Designing a nanobody against YjbR

The target is the YjbR protein from Algoriphagus: MATLELFRSICMILPRVEEVKHFEIISFRVKKRVFATIDPKQDKASLKFSLEDQTTFGLIDKSMIYPVPNKWGKEGWTTVELKKVNIDLLKELLSTAYQTVITSEQG

The starting nanobody, numbered sequentially like the target, is: EVQLVESGGGLVQTGDSLRLSCAASGSDVNPIVMAWFRQAPGKQRELVARVDLQLSPVYADFAKVRFTISRDTAKQTVYLQMSSLRPEDTAVYYCAVWQPNDDYWGQGTQVTVSS

Predicted complex (target, then binder):
Amino acid sequence: MATLELFRSICMILPRVEEVKHFEIISFRVKKRVFATIDPKQDKASLKFSLEDQTTFGLIDKSMIYPVPNKWGKEGWTTVELKKVNIDLLKELLSTAYQTVITSEQG
Amino acid sequence: EVQLVESGGGLVQTGDSLRLSCAASGSDVNPIVMAWFRQAPGKQRELVARVDLQLSPVYADFAKVRFTISRDTAKQTVYLQMSSLRPEDTAVYYCAVWQPNDDYWGQGTQVTVSS
């Protein structure tokens, strides 16, 4: 509950962000492209990074930040364990995911 | 595009078990979450259970003890093992999957539990 509200507040400060619900999973998108999702009952989020950033952030702690296991991971989708991440790092991760999506040629 | 095919529903008696299956097929099938929902007559559709790629399940309170969700990632198939069925479990059960940007729903399979 508190983790979802904090996550939402960080995302919604970013320009032109929309929130969309899929089941109990909440996604945040800009220009109709999702950059972050949160599953509050699993204490996990998925964030879209470049492969370089995915690797770099994973070096902090592979148990905290790691690729999604299927092809989405190979496209930069990255799991963040919300019980382990501190708020300052979470802000950096979300800002980076947002920038990844707004600078992509698809959007 | 993802198509969902549900099976395993039917008419059973109180106390019986049923196993529902749902196979996802089509192009670019890579579900992150697979789920079962149900909708009883006159009620809103409600989550029964869902499971992610790490096979970590989430259950509605009514399902925690009596139902088990499982997933075969190689077959892109999700199962719902329902035990100790009660008349209040009577509903159409829907399979659902979520991929980034999109969710998909099956047509539903009827489960009817008689006294």

All structures and outcomes here are computed predictions, untested by experiment.

Round 1 makes the binder edits S56N and P100Y. Ser56, in CDR2, hydrogen-bonds through the backbone with target Gln42, and Pro100, in CDR3, rests against target Trp72 and Trp77. The variant ranks better and becomes the working design. Tyr100 keeps both tryptophans, reaches target Thr37 and hydrogen-bonds to target Ser46, while Asn56 only grazes the surface. The larger ring probably fills this aromatic site more fully, though the edits are not tested separately.

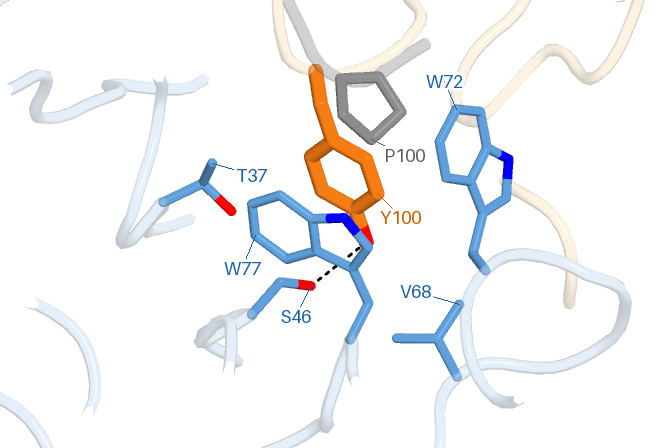
P100Y beside target Thr37, Ser46, Val68, Trp72 and Trp77, with the old side chain gray, the new one orange and the target blue. Each close-up shows one of several predicted models, with close polar atoms joined by dashes; the text goes by what most predictions agree on, which may be fewer bonds.

Round 2 tries R50K and D103W. Arg50, in CDR2, forms salt bridges with target Glu24 and Asp39, and Asp103, in CDR3, hydrogen-bonds to target His22. The pair is predicted to be strongly deleterious and is dropped. No reliable binding arrangement emerges, so contacts cannot show which edit is responsible.

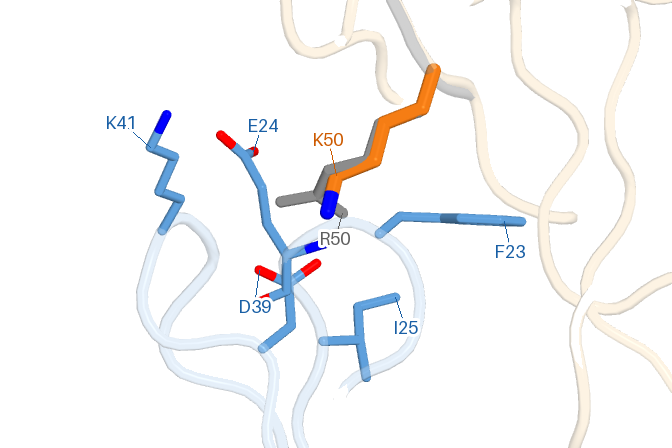
R50K laid onto the earlier pose, with target Phe23, Glu24, Ile25, Asp39 and Lys41.

Round 3 introduces I32Q and P57R. Ile32, in CDR1, lies against target Trp72, while Pro57, in CDR2, brushes target Gln42. This variant ranks worse. Gln32 makes only glancing contact, and Arg57 finds no lasting partner. A polar amide may cover the tryptophan less well than isoleucine, and losing proline may loosen CDR2.

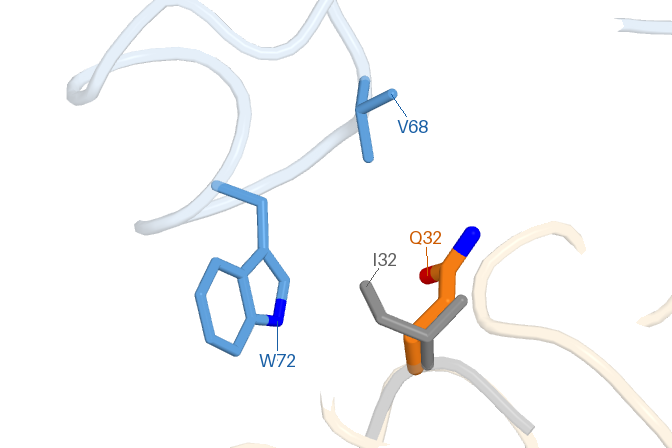
I32Q with target Val68 and Trp72.

Round 4 combines N30D and N101E. Asn30, in CDR1, touches target Lys71 and Trp72, and Asn101, in CDR3, makes backbone hydrogen bonds with target Arg29 and Val34. The edits are predicted to be beneficial, and both enter the working design. Asp30 adds hydrogen bonds to target Asn70 and the Lys71 backbone, and Glu101 gains a salt bridge with target Arg33. Each puts an acid near a basic residue, a plausible source of the gain.

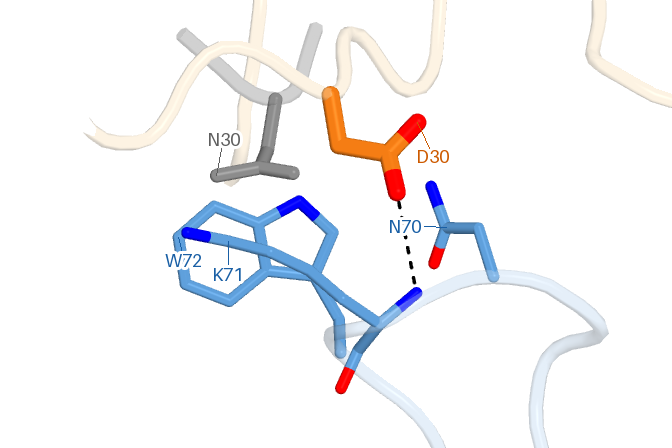
N30D with target Asn70, Lys71 and Trp72.

In round 5 the edits are D52V and W98F. Asp52, in CDR2, has little contact beyond a brush with target Gln42, whereas Trp98, in CDR3, nestles among target His22, Phe23, Ile25 and Thr37. The result ranks worse. Phe98 no longer reaches Ile25, and binder Gln54 loses a hydrogen bond to target Lys44. The smaller ring probably underfills its site, although Val52 may share the cost.

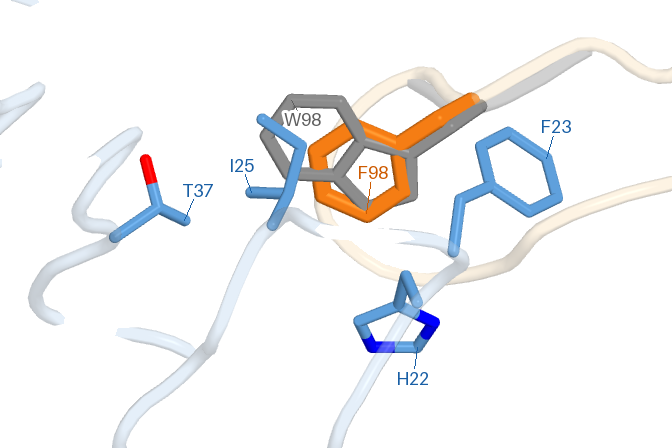
W98F with target His22, Phe23, Ile25 and Thr37.

Round 6 pairs N56D with V97R. Asn56 sits lightly on target Gln42, as Val97, in CDR3, does on target Phe23. The variant ranks far worse. Asp56 gains a salt bridge with target Lys44, but in CDR1 Asp28 loses its bridge to target Lys71 and Asp30 its hydrogen bonds to target Asn70. Arg97 adds no contact and may disturb the neighboring loops. A new ion pair does not guarantee a better interface.

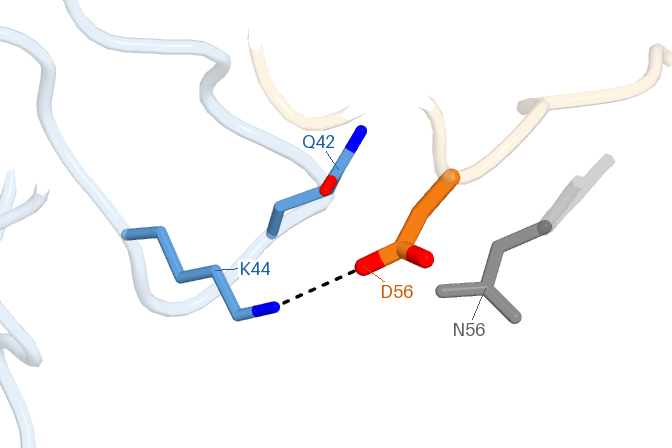
N56D with target Gln42 and Lys44.

Round 7 tests A35L and Y100S. Ala35, at the end of CDR1, touches target Phe23, and Tyr100 spans target Thr37, Ser46, Trp72 and Trp77. Together the edits are predicted to be deleterious. Leu35 still meets Phe23, but Ser100 leaves all the tyrosine's partners, and the pose shifts. Serine is probably too small to occupy this site.

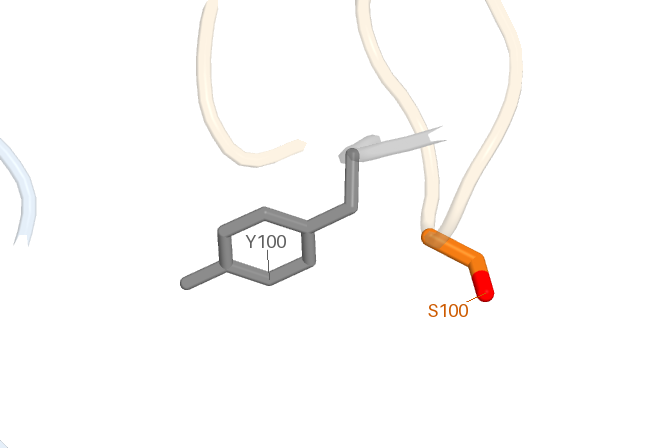
Y100S with the old binder laid onto the new pose, where no target residue is near enough to draw.

Round 8 makes A96P and Y100R. Ala96, at the base of CDR3, contacts target Phe23, and Tyr100 again starts in its site by the target tryptophans. The design ranks far worse. Pro96 retains Phe23, but Arg100 only skims Trp72 in an altered pose. Length alone seems a poor substitute for an aromatic ring, and proline may also strain the binder's backbone.

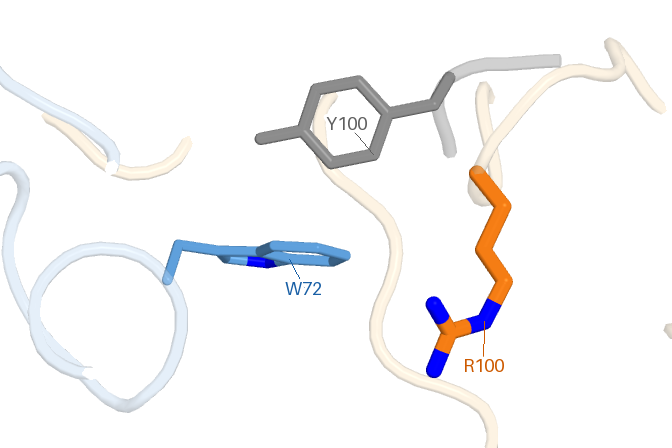
Y100R with target Trp72, the old binder laid onto the new pose.

Round 9 brings L53F and V97L. Leu53, in CDR2, leans on target Pro69 and Asn70, and Val97 is at the edge of target Phe23. The prediction is deleterious. Phe53 trades Asn70 for target Val68, binder Asp30 loses its hydrogen bonds to Asn70, and Leu97 gains nothing. The added bulk may unsettle the fit against this target loop.

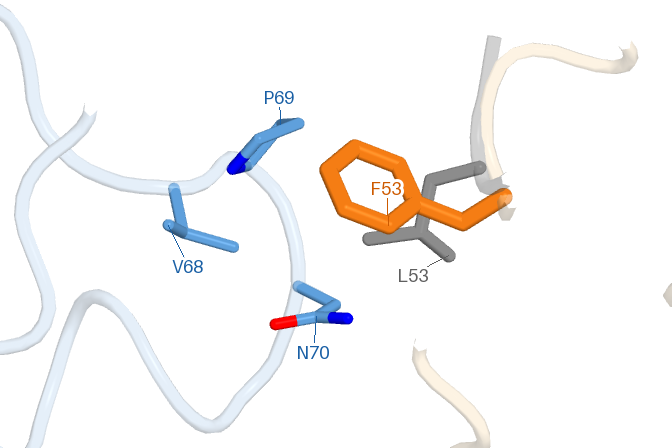
L53F with target Val68, Pro69 and Asn70.

Round 10 changes CDR1 with D28S and D30N. Asp28 forms a salt bridge with target Lys71, and Asp30 hydrogen-bonds along target Asn70, Lys71 and Trp72. The variant ranks about the same, and the working design stands. Ser28 has no stable contact, but Asn30 still hydrogen-bonds to Asn70 and Trp72. Negative charge here thus appears dispensable, which hints that Glu101 contributed to the gain in round 4.

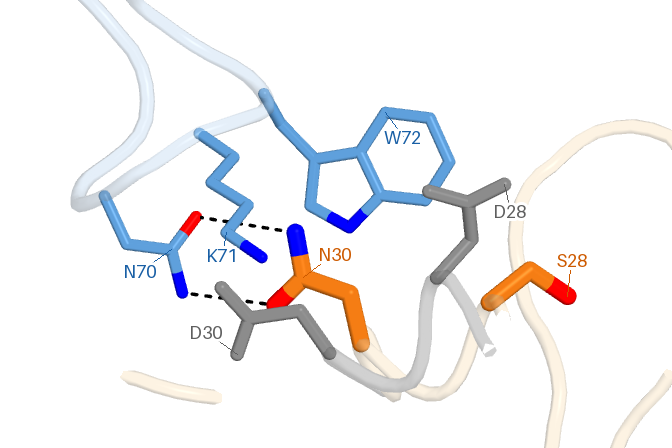
D30N and D28S with target Asn70, Lys71 and Trp72.

Round 11 joins R50K with Y100T. Arg50 bridges target Glu24 and Asp39, while Tyr100 covers the target tryptophans, Thr37 and Ser46. This combination ranks worse. Lys50 preserves both salt bridges, and Thr100 keeps the tryptophans but loses Thr37 and Ser46, so the smaller side chain is a likely cost. Because lysine can hold a pose here, D103W becomes the stronger suspect in round 2.

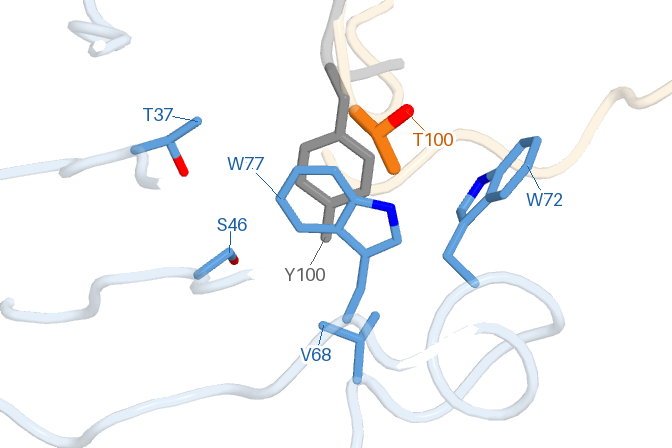
Y100T with target Thr37, Ser46, Val68, Trp72 and Trp77.

Round 12 applies N56S and Y100F. Asn56 grazes target Gln42, and Tyr100 hydrogen-bonds to target Ser46 beside the tryptophans. The edits are predicted to be neutral and are not adopted. Ser56 restores its backbone bond with Gln42, and Phe100 still touches Ser46, Trp72 and Trp77 without the hydrogen bond. The ring therefore seems more important than the hydroxyl, and is the likelier source of the gain in round 1.

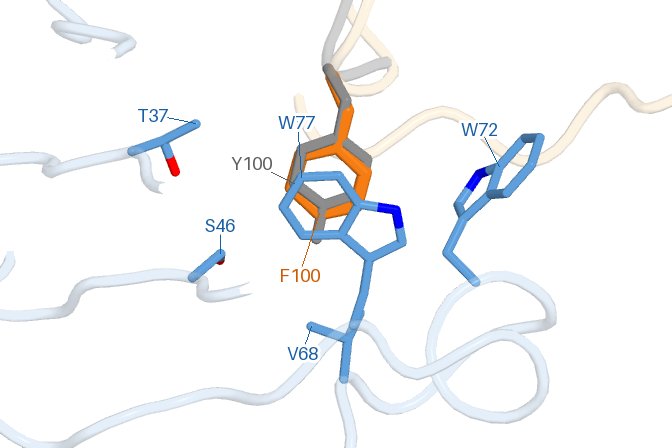
Y100F with target Thr37, Ser46, Val68, Trp72 and Trp77.

In round 13 the binder receives I32R and E101I. Ile32 contacts target Trp72, and Glu101 engages target Arg29, Arg33 and Val34. The outcome is predicted to be strongly deleterious. Arg32 leaves the tryptophan to hydrogen-bond with target Ser46, and Ile101 keeps only the backbone bond with Arg29. Both edits plausibly mismatch their surroundings, putting charge where a hydrocarbon sat and a hydrocarbon beside a basic patch.

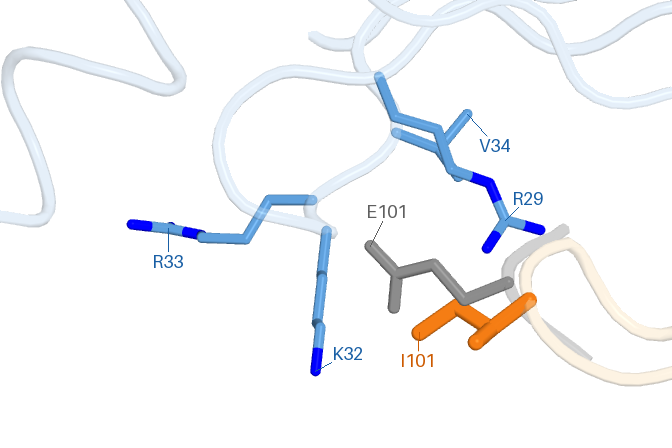
E101I with target Arg29, Lys32, Arg33 and Val34.

Round 14 tries Q54D and D103E. Gln54, in CDR2, hydrogen-bonds to target Lys44, and Asp103 to target His22. The variant ranks better and takes over as the working design. Asp54 turns the Lys44 contact into a salt bridge, while Glu103 keeps the His22 bond and reaches target Phe23. Charge pairing, longer reach or both may outweigh the loss of Glu101's backbone bond with target Arg29.

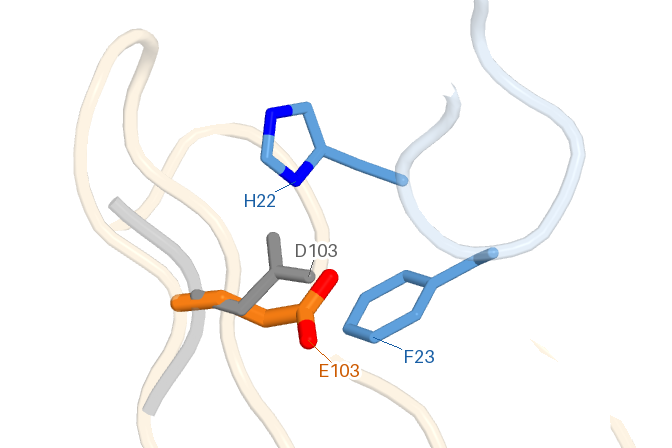
D103E with target His22 and Phe23.

Round 15 introduces D30Y and D54L. Asp30 hydrogen-bonds along target Asn70 to Trp72, and Asp54 pairs with target Lys44. These edits rank worse. Tyr30 still lies against Lys71 and Trp72 but gives up Asn70, and Leu54 only brushes Lys44 and Pro69. The larger, less polar side chains apparently do not repay the lost hydrogen bonds and salt bridge.

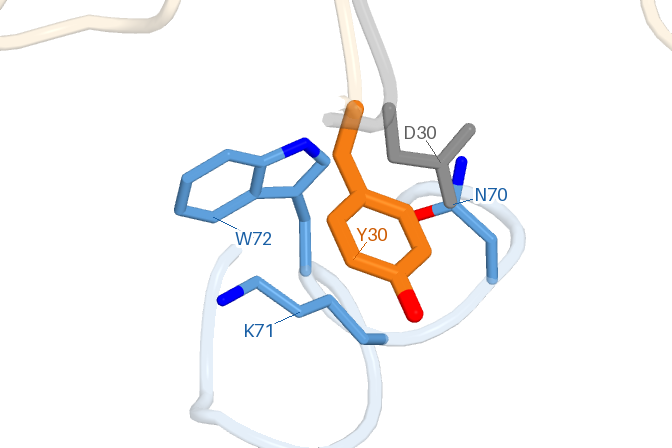
D30Y with target Asn70, Lys71 and Trp72.

Round 16 combines R50S and W98N. Arg50 pairs with target Glu24 and Asp39, and Trp98 contacts target His22, Phe23, Ile25 and Thr37. The variant ranks far worse. Ser50 forms no salt bridge, Asn98 keeps only His22 and Phe23, and binder Asp52 now lies close to the like-charged Asp39. Shrinking both residues probably removes charge balance and buried surface together.

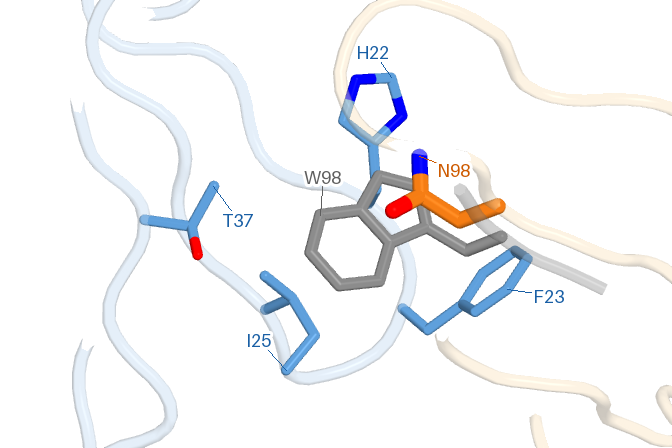
W98N with target His22, Phe23, Ile25 and Thr37.

Round 17 makes W98E and Y100N. Trp98 occupies the site around target Phe23 and Ile25, and Tyr100 the one by target Trp72 and Trp77. The prediction is strongly deleterious. The binder has no dependable pose, so there are no new contacts to read, but the result is consistent with these rings anchoring CDR3.

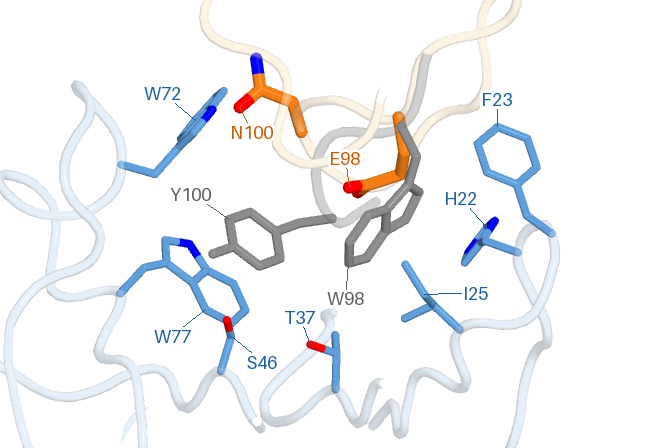
W98E and Y100N laid onto the earlier pose, with target His22, Phe23, Ile25, Thr37, Ser46, Trp72 and Trp77.

Round 18 tests R50I and V97M. Arg50 bridges target Glu24 and Asp39, while Val97 scarcely meets target Phe23. The design ranks far worse. Ile50 touches Phe23 but abandons both acids, and Met97 remains peripheral. As with serine, losing the positive charge at position 50 is a likely cause, though every variant at position 97 has also ranked worse.

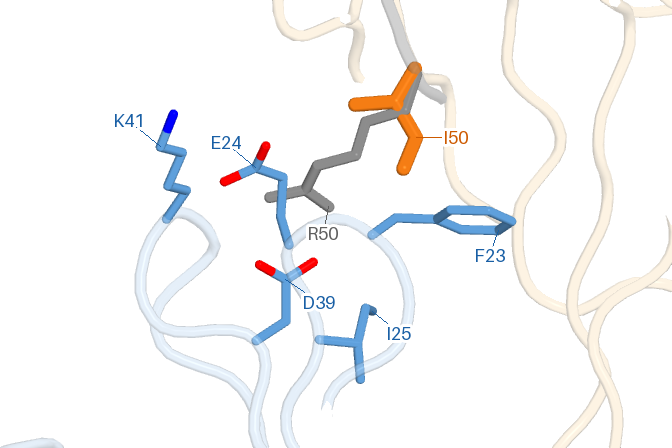
R50I with target Phe23, Glu24, Ile25, Asp39 and Lys41.

The best design overall comes from round 14 and carries N30D, Q54D, S56N, P100Y, N101E and D103E. It ranks far better than the start, with a confidently predicted interface. Its sequence is: EVQLVESGGGLVQTGDSLRLSCAASGSDVDPIVMAWFRQAPGKQRELVARVDLDLNPVYADFAKVRFTISRDTAKQTVYLQMSSLRPEDTAVYYCAVWQYEDEYWGQGTQVTVSS

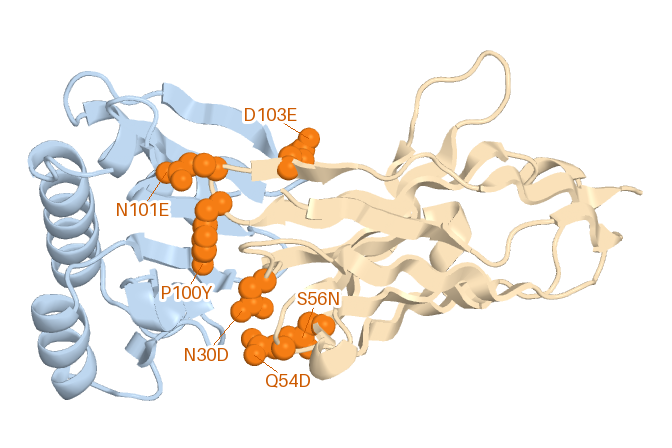
The final complex, with the target pale blue, the binder pale orange and side chains that differ from the start as orange spheres.

Against this target, the predictions favor large aromatic side chains in CDR3: tryptophan at binder position 98, against target His22, Phe23, Ile25 and Thr37, and tyrosine or phenylalanine at 100, against target Trp72 and Trp77. Target Phe23 is also surrounded by binder Val33, Ala35, Phe37, Ala96 and Trp105, while Ile32 and Leu53 provide aliphatic contacts with target Trp72 and Pro69, respectively.

Around these contacts, the predictions favor a positive residue at binder position 50, best supported for arginine, facing target Glu24 and Asp39. They also favor aspartate at 54 for target Lys44, glutamate at 101 by target Arg33 and Val34, and glutamate at 103 for target His22. Position 30 appears to need a small hydrogen-bonding side chain, aspartate or asparagine, for target Asn70.

The changes to avoid are removing the aromatic ring at binder position 98 or 100, losing the charge at 50, making 32 polar, and adding bulk at 30, 53, 97 or, as tryptophan, 103. Since every edit is tested with a partner, these preferences are inferences, firmest where different pairings agree.